# A nanobody on the helices and N-terminal strand of a bacterial protein

The covered surface belonged to a plasmid stabilization system protein from Acidicapsa dinghuensis. It spanned an N-terminal strand and two helices, with hydrophobic side chains bordered by charged ones.

Target: MRIRWLRQALRTLDEEATYIAADDKTAARLVVGRILEAVERLSEQPGAGRPGRVPGTRELVVRNTRYILPYRVRGDTIEILRVFHASRRPPKRW

Starting nanobody: EVQLVESGGGVVQPGGSLRLSCVASRINLSDRLSAWYRQTPGNQRDWLATILLTGLTYYADSVKGRFTVSRDNAKNTVYLQMNSLRPEDTALYYCRDWTESYWGQGTLVTVSS

Here is the predicted structure of the unmutated complex.
Amino acid sequence: MRIRWLRQALRTLDEEATYIAADDKTAARLVVGRILEAVERLSEQPGAGRPGRVPGTRELVVRNTRYILPYRVRGDTIEILRVFHASRRPPKRW
Amino acid sequence: EVQLVESGGGVVQPGGSLRLSCVASRINLSDRLSAWYRQTPGNQRDWLATILLTGLTYYADSVKGRFTVSRDNAKNTVYLQMNSLRPEDTALYYCRDWTESYWGQGTLVTVSS
């Protein structure tokens, strides 16, 4: 299936990577790598995530990180909605 | 129509260098996530390098320290500088826009004596 990163998802990826890199550049590289790898695997298995806390979405837990990828399937496309830290409260809408 | 056009491929000796270019039309690469991939016959495309919106860069272990991705916003171009090339780097090289999953057609790099 196709992957499409929404702009807000790209922005949250950059923000989280920058935040981690301020203290630990190696950790930032590992986390970003794990997120990108998880998205590539999701293109092969669109149902790998769990039902999302926001209706109409799914959530993929990124292993060995504290991040969740809320996403949705639209036709043949998987839309990545955010890069979201698991300790935060999810919004009513993404 | 959106197009990504790679160039700069060619034949080079082991230990040599090449710079690949990916010029975009109808999209602005300065606000997108761009990546480089390569493919050998009979295999899937392998991820090499990514450049984020902020200019942060990430590399596959196989090319870290030898390859550098960069972006020139004025030219709407993403580059891959390839140094210390090895025969194993022989492949068809692609640029990709991850935002909407556009691919270029590829540029061939051959590393041989």
């Amino acid at each position: 299936m196709r992957i499409r990163w929404l702009r807000q998802a790209l922005r949250t990826l950059d923000e989280e990577a920058t935040y981690i890199a301020a203290d630990d550049k190696t950790a930032a590289r590992l986390v970003v790598g794990r997120i990108l790898e998880a998205v590539e695997r999701l293109s092969e298995q669109p149902g790998a995530g769990r039902p999302g806390r926001v209706p109409g979405t799914r959530e993929l837990v990124v292993r060995n990180t504290r991040y969740i990828l809320p996403y949705r399937v639209r036709g043949d496309t998987i839309e990545i909605l955010r890069v979201f830290h698991a300790s935060r409260r999810p919004p009513k809408r993404w | 129509e959106v197009q990504l056009v790679e160039s700069g491929g060619g034949v080079v000796q082991p230990g040599g260098s090449l710079r690949l270019s990916c010029v975009a039309s109808r999209i602005n690469l300065s606000d997108r996530l761009s990546a480089w991939y390569r493919q050998t016959p009979g295999n899937q495309r392998d991820w090499l390098a990514t450049i984020l919106l902020t200019g942060l860069t990430y590399y596959a272990d196989s090319v870290k320290g030898r390859f550098t991705v960069s972006r020139d916003n004025a030219k709407n171009t993403v580059y891959l500088q390839m140094n210390s090339l090895r025969p194993e780097d022989t492949a068809l090289y692609y640029c990709r826009d991850w935002t909407e999953s556009y691919w270029g057609q590829g540029t061939l790099v051959t590393v041989s004596s």

Residues are numbered sequentially along each chain, without an antibody numbering scheme. Initially, the binder's CDR1 touched target Leu10, CDR2 reached from Asp14 to Arg29 and Val32, and CDR3 ran beside Trp5 and paired with Glu40. Each step altered the best binder so far, called the parent. All structures and outcomes came from computational prediction, and none from experiment.

## CDR3 and CDR2 across the helices

The first step, W98L, raised predicted affinity sharply. In CDR3, tryptophan had touched target Trp5 and Leu36, whereas leucine kept only Leu36. Binder Leu33 now reached target Trp5 and Leu13, suggesting that the smaller side chain let CDR1 settle closer. This design became the parent.

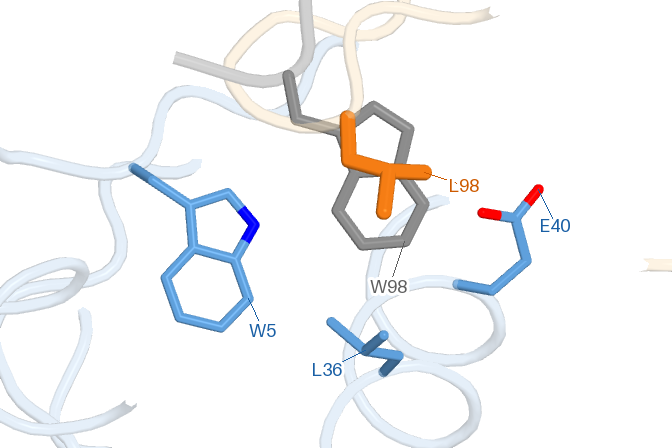
W98L near target Trp5, Leu36 and Glu40, with the old side chain gray, the new one orange and target residues blue. In every panel, a dashed line is a polar contact in that particular model; some don't hold up in repeat predictions, and the text doesn't count them.

With L53F/Y58N/R96Y, computed binding went far down, and the parent stayed. Binder Leu53 had contacted target Leu10, Arg11 and Asp14, Tyr58 had covered Ala28, Arg29 and Val32, and Arg96 had formed a salt bridge with Glu40. No reliable complex emerged, so the loss could not be traced to one substitution.

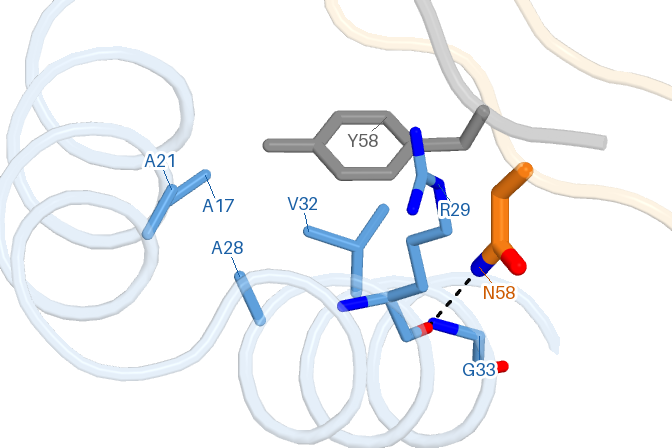
Y58N near target Ala28, Arg29 and Val32.

L56F/Y58L/S101W outperformed the parent in silico and replaced it. In CDR2, position 56 moved from target Thr18 to Ala28 and Arg29, while the new leucine retained Arg29 and Val32. In CDR3, serine had made no lasting contact, but tryptophan reached target Ile3, Glu40 and Ser43. The rings probably buried more surface, although their contributions were not separated.

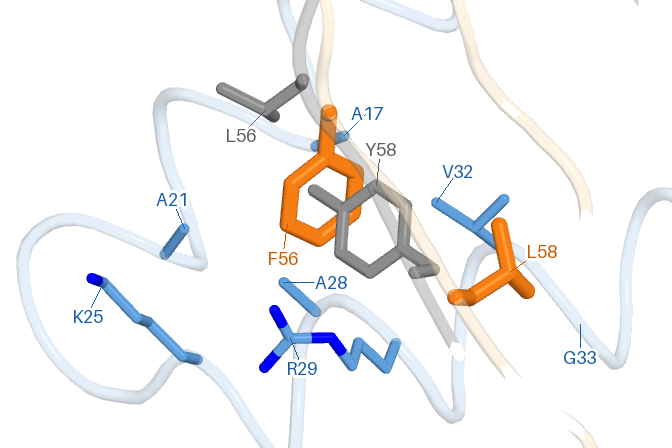
Y58L and L56F near target Ala17, Ala28, Arg29 and Val32.

## The Trp5 patch and the Asp14 rim

L33T made the modelled interaction much weaker and was dropped. The CDR1 leucine had nestled against target Trp5, Leu10 and Leu13, and with threonine the binder could not be placed reliably. A shorter, polar side chain presumably suited this greasy patch poorly.

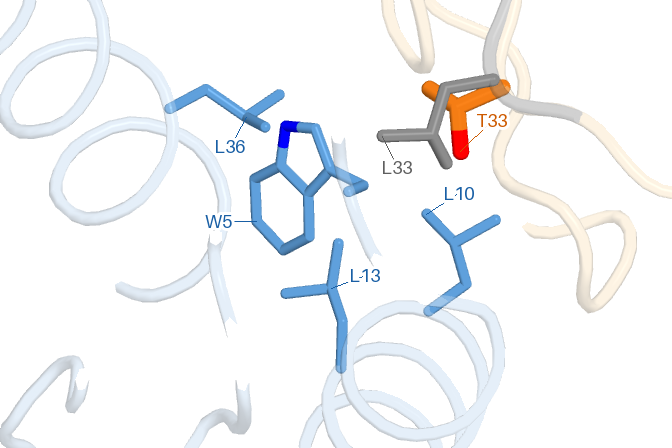
L33T laid onto the parent's pose, near target Trp5, Leu10, Leu13 and Leu36.

Predicted affinity rose with R32H/T54R, which became the parent. Neither residue at CDR1 position 32 held the target steadily. In CDR2, arginine exchanged threonine's side-chain hydrogen bond to target Asp14 for a salt bridge, a plausible source of the gain. Binder Trp101 and Tyr102 also picked up target Arg2.

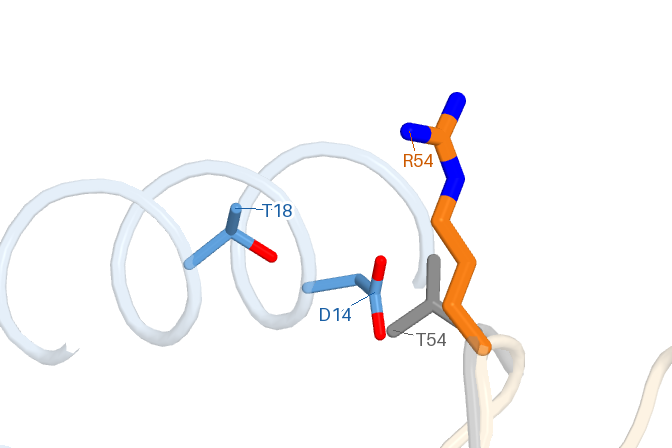
T54R near target Asp14 and Thr18.

F56Y/L98E/E100Y underperformed badly in silico and was discarded. The ring at 56 left target Ala17, Ala28 and Arg29 for Ala21, and position 100 traded a backbone hydrogen bond to Arg2 for contact with Arg4. Binder Leu98 had only grazed the target strand, but glutamate there lay near target Glu40, where repulsion was likely.

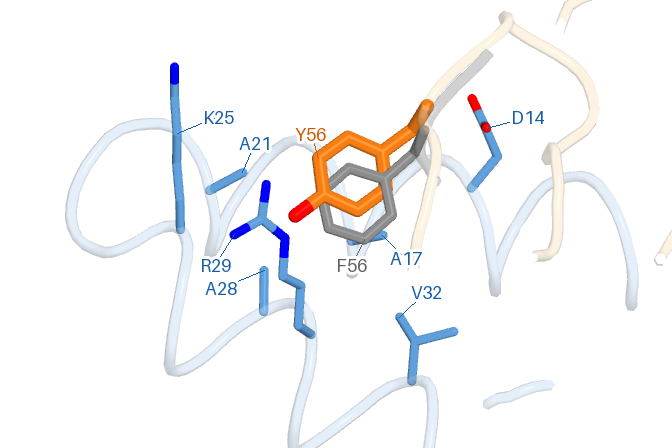
F56Y near target Ala17, Ala21, Ala28 and Arg29.

Computed binding also dropped steeply with L33W/L98F, leaving the parent in place. Both new rings touched target Leu36, and position 33 lost Trp5. Binder Thr50 and Leu52 lost their hold on target Leu36, Leu13 and Val32, as though the added bulk had crowded them out.

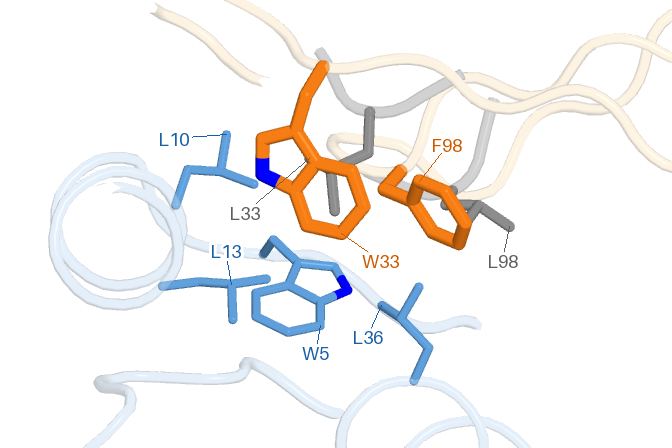
L33W and L98F near target Trp5, Leu10, Leu13 and Leu36.

R54Q/F56E/L98G greatly weakened the modelled interaction and was not kept. Glutamine gave up the salt bridge to target Asp14, glutamate left the phenylalanine's site to pair with target Lys25, and glycine offered no side chain. The binder shifted, and the new ion pair evidently did not repay the lost packing.

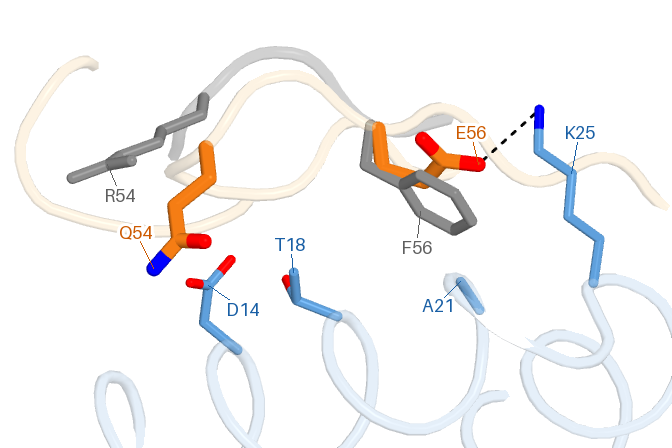
F56E and R54Q near target Asp14, Thr18, Ala21 and Lys25, with the parent laid onto the new pose.

## The strand edge and the neighboring helices

W101E lowered predicted affinity, so tryptophan stayed. Its ring had spanned target Arg2, Ile3, Val39, Glu40 and Ser43. Glutamate held only Ile3, with a hydrogen bond to its backbone, and brought a negative charge close to Glu40. Lost coverage and repulsion probably both mattered.

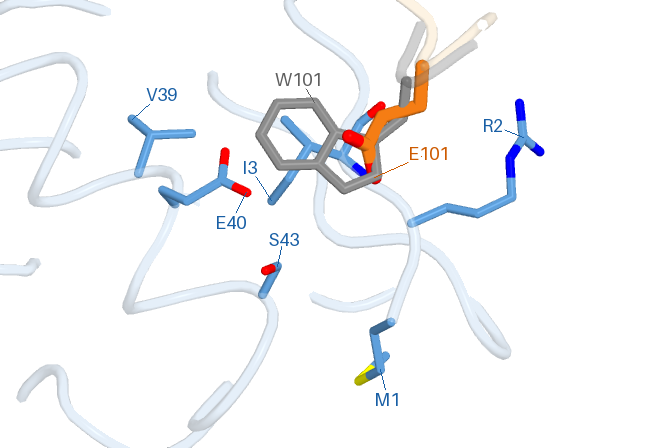
W101E near target Arg2, Ile3, Val39, Glu40 and Ser43.

L58T/E100I underperformed in silico and was set aside. Threonine kept target Arg29 but no longer reached Val32. Isoleucine merely brushed the strand, and both it and binder Tyr102 lacked the parent's hydrogen bonds to target Arg2. Either loss could have accounted for the decline.

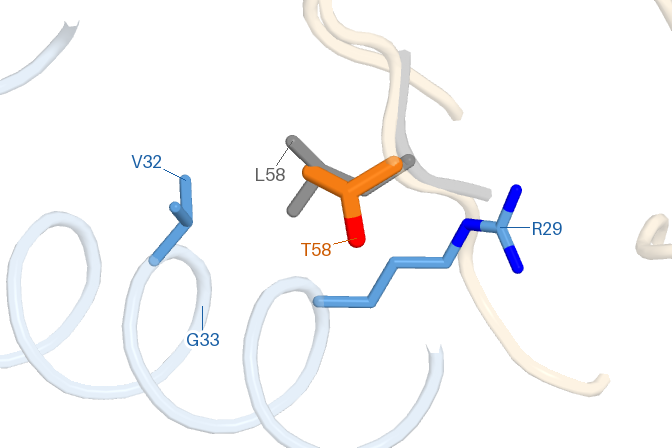
L58T near target Arg29, Val32 and Gly33.

Computed binding went down with L33P/Y102E, and the parent was retained. Proline kept target Leu10 but let go of Trp5 and Leu13, while glutamate lost the tyrosine's grip on Arg2. An opposite charge nearby did not guarantee a salt bridge.

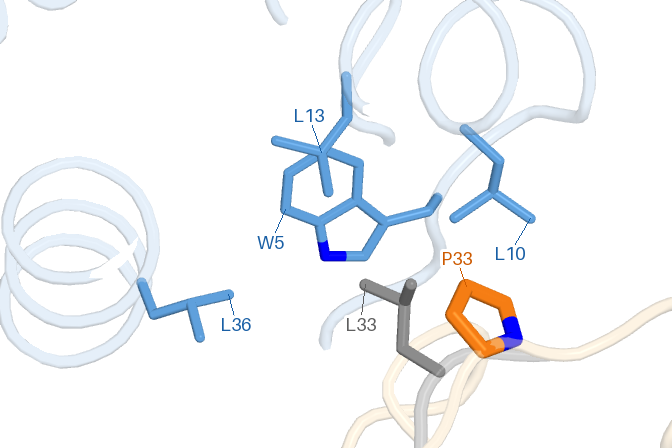
L33P near target Trp5, Leu10 and Leu13.

F56W/T57I/Y102D caused a large fall in predicted affinity and was rejected. Tryptophan exchanged target Arg29 for Ala21, and position 57 remained marginal. Aspartate did form a salt bridge with target Arg2, but binder Asp31 lost its own with Arg7, and binder Leu52 left Leu13. These contacts did not clearly explain so large a drop.

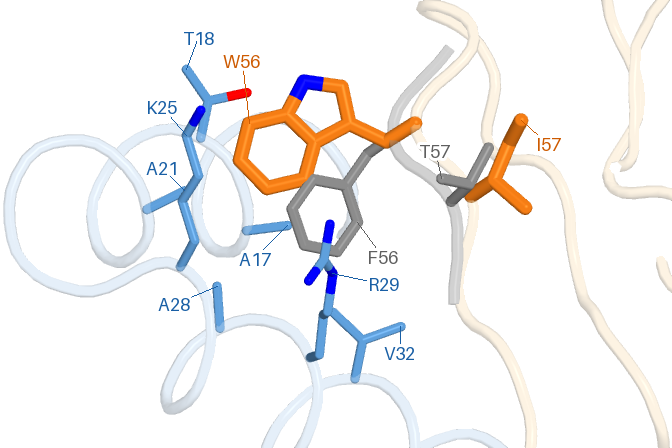
F56W and T57I near target Ala17, Ala21, Ala28 and Arg29.

The modelled interaction became far weaker with L52F/T99L, which was abandoned. In CDR2, phenylalanine kept target Val32 but moved from Leu13 to Asp14 and Ala17. Leucine at 99 preserved the main-chain hydrogen bond to target Trp5 and added packing against Trp5, Arg7 and Leu10. Yet binder Leu33 lost Trp5 and Thr50 lost Leu36, suggesting that the larger residues displaced their neighbors.

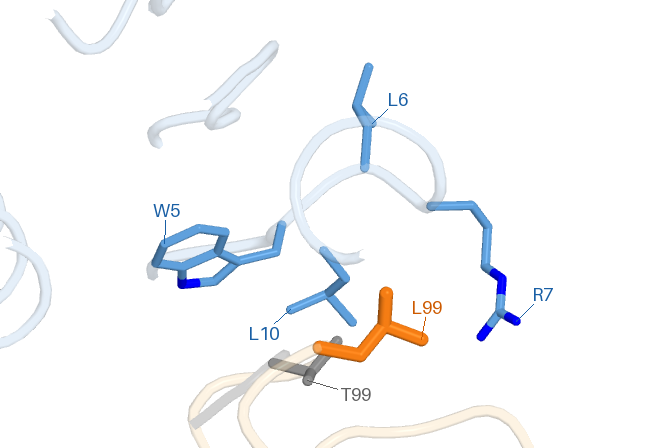
T99L near target Trp5, Arg7 and Leu10.

F56W/E100Q/W101H performed far below the parent in silico and went no further. The ring at 56 slid from target Ala17 toward Ala21 and Lys25. Glutamine lost the backbone hydrogen bond to target Arg2, and histidine retained only Ile3, apparently too small to cover the tryptophan's site.

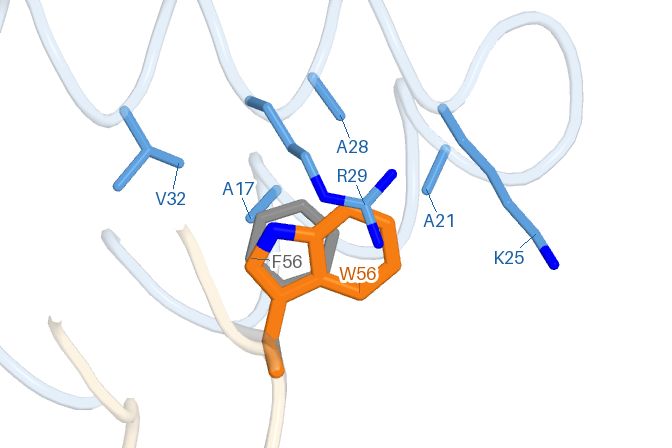
F56W near target Ala17, Ala21, Lys25, Ala28 and Arg29.

## Glu40 and the helical face

With T50R/R96P, predicted affinity fell, and the parent remained. Proline removed CDR3's salt bridge to target Glu40, while the new CDR2 arginine supplied one and still touched Leu36. Binder Trp101 lost target Val39 and Ser43, so relocating the charge seemed not to preserve the surrounding fit.

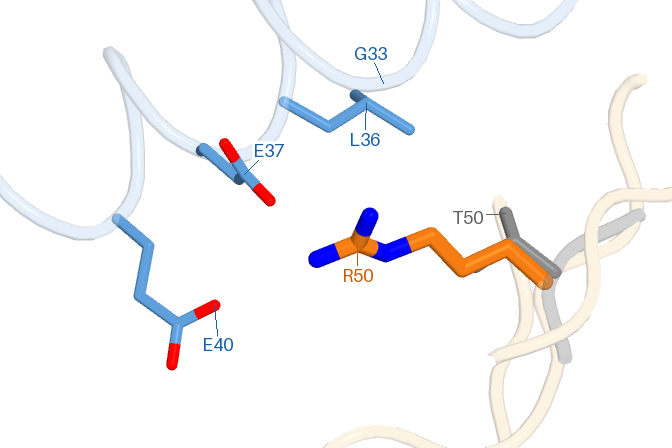
T50R near target Leu36 and Glu40.

L33I/L53N strengthened the modelled interaction and was carried forward. Isoleucine held target Trp5 and Leu10, though not Leu13. Position 53 swapped contact with Leu10 for a hydrogen bond to target Asp14, as binder Arg54 lost its salt bridge there and Phe56 gained target Val32. A polar group may have suited this rim, but neither substitution was tested alone.

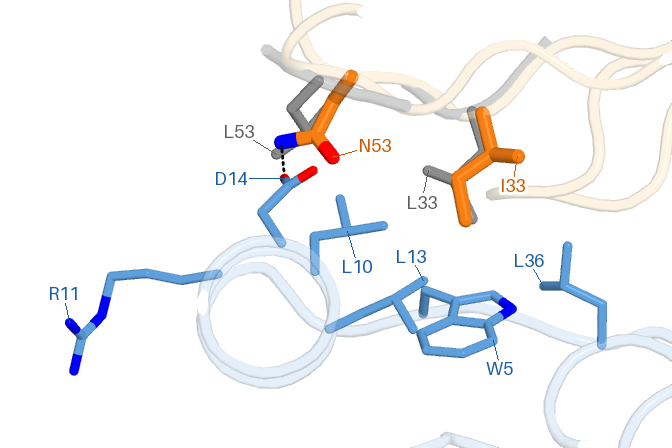
L33I and L53N near target Trp5, Leu10, Leu13 and Asp14.

I33L/F56W sent computed binding down and was not adopted. Leucine regained target Leu13, but binder Leu52 lost it, and tryptophan exchanged target Val32 for Ala21. Every design with tryptophan at 56 had underperformed, hinting that it was oversized, although it never came alone.

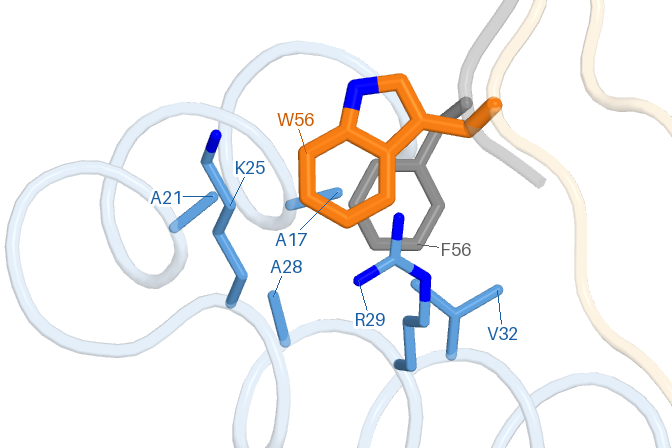
F56W near target Ala17, Ala21, Ala28, Arg29 and Val32.

Predicted affinity fell heavily with N53T/L58W, so the parent stood. Threonine preserved the hydrogen bond to target Asp14. Tryptophan kept Arg29 but left Val32 for Gly33 and Leu36, and binder Phe56 lost target Ala28, Arg29 and Val32. The large ring had probably disrupted the packing that positions 56 and 58 shared.

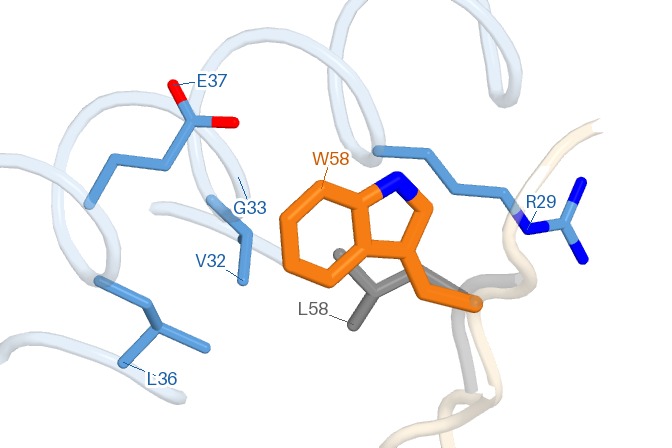
L58W near target Arg29, Val32, Gly33 and Leu36.

## The interface as a whole

The best design carried R32H/L33I/L53N/T54R/L56F/Y58L/W98L/S101W. It far outperformed the start in silico, and its interface was predicted with confidence.

Final nanobody: EVQLVESGGGVVQPGGSLRLSCVASRINLSDHISAWYRQTPGNQRDWLATILNRGFTLYADSVKGRFTVSRDNAKNTVYLQMNSLRPEDTALYYCRDLTEWYWGQGTLVTVSS

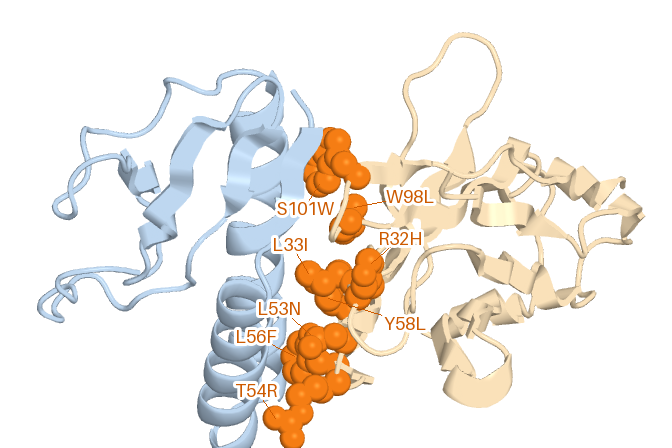
The final complex, with the target pale blue, the binder pale orange and side chains differing from the start as orange spheres.

The predictions favored closely fitted hydrophobic side chains on the binder: isoleucine or leucine at 33 against target Trp5 and Leu10, leucine at 52 against Leu13 and Val32, and phenylalanine at 56 with leucine at 58 around Arg29 and Val32. Leucine was preferred to tryptophan at 98, whereas tryptophan suited the broad site at 101, between target Ile3 and Glu40.

Around this core, the favored design paired binder Asp31 with target Arg7, Asn53 and Arg54 with Asp14, Arg96 with Glu40, and Glu100 and Tyr102 with Arg2, while Thr99 bonded to the backbone of Trp5. The predictions argued against threonine at 33 and acidic residues near target Glu40. Less directly, they disfavored extra bulk at 33, 52, 56 or 58, and salt bridges gained at the expense of packing.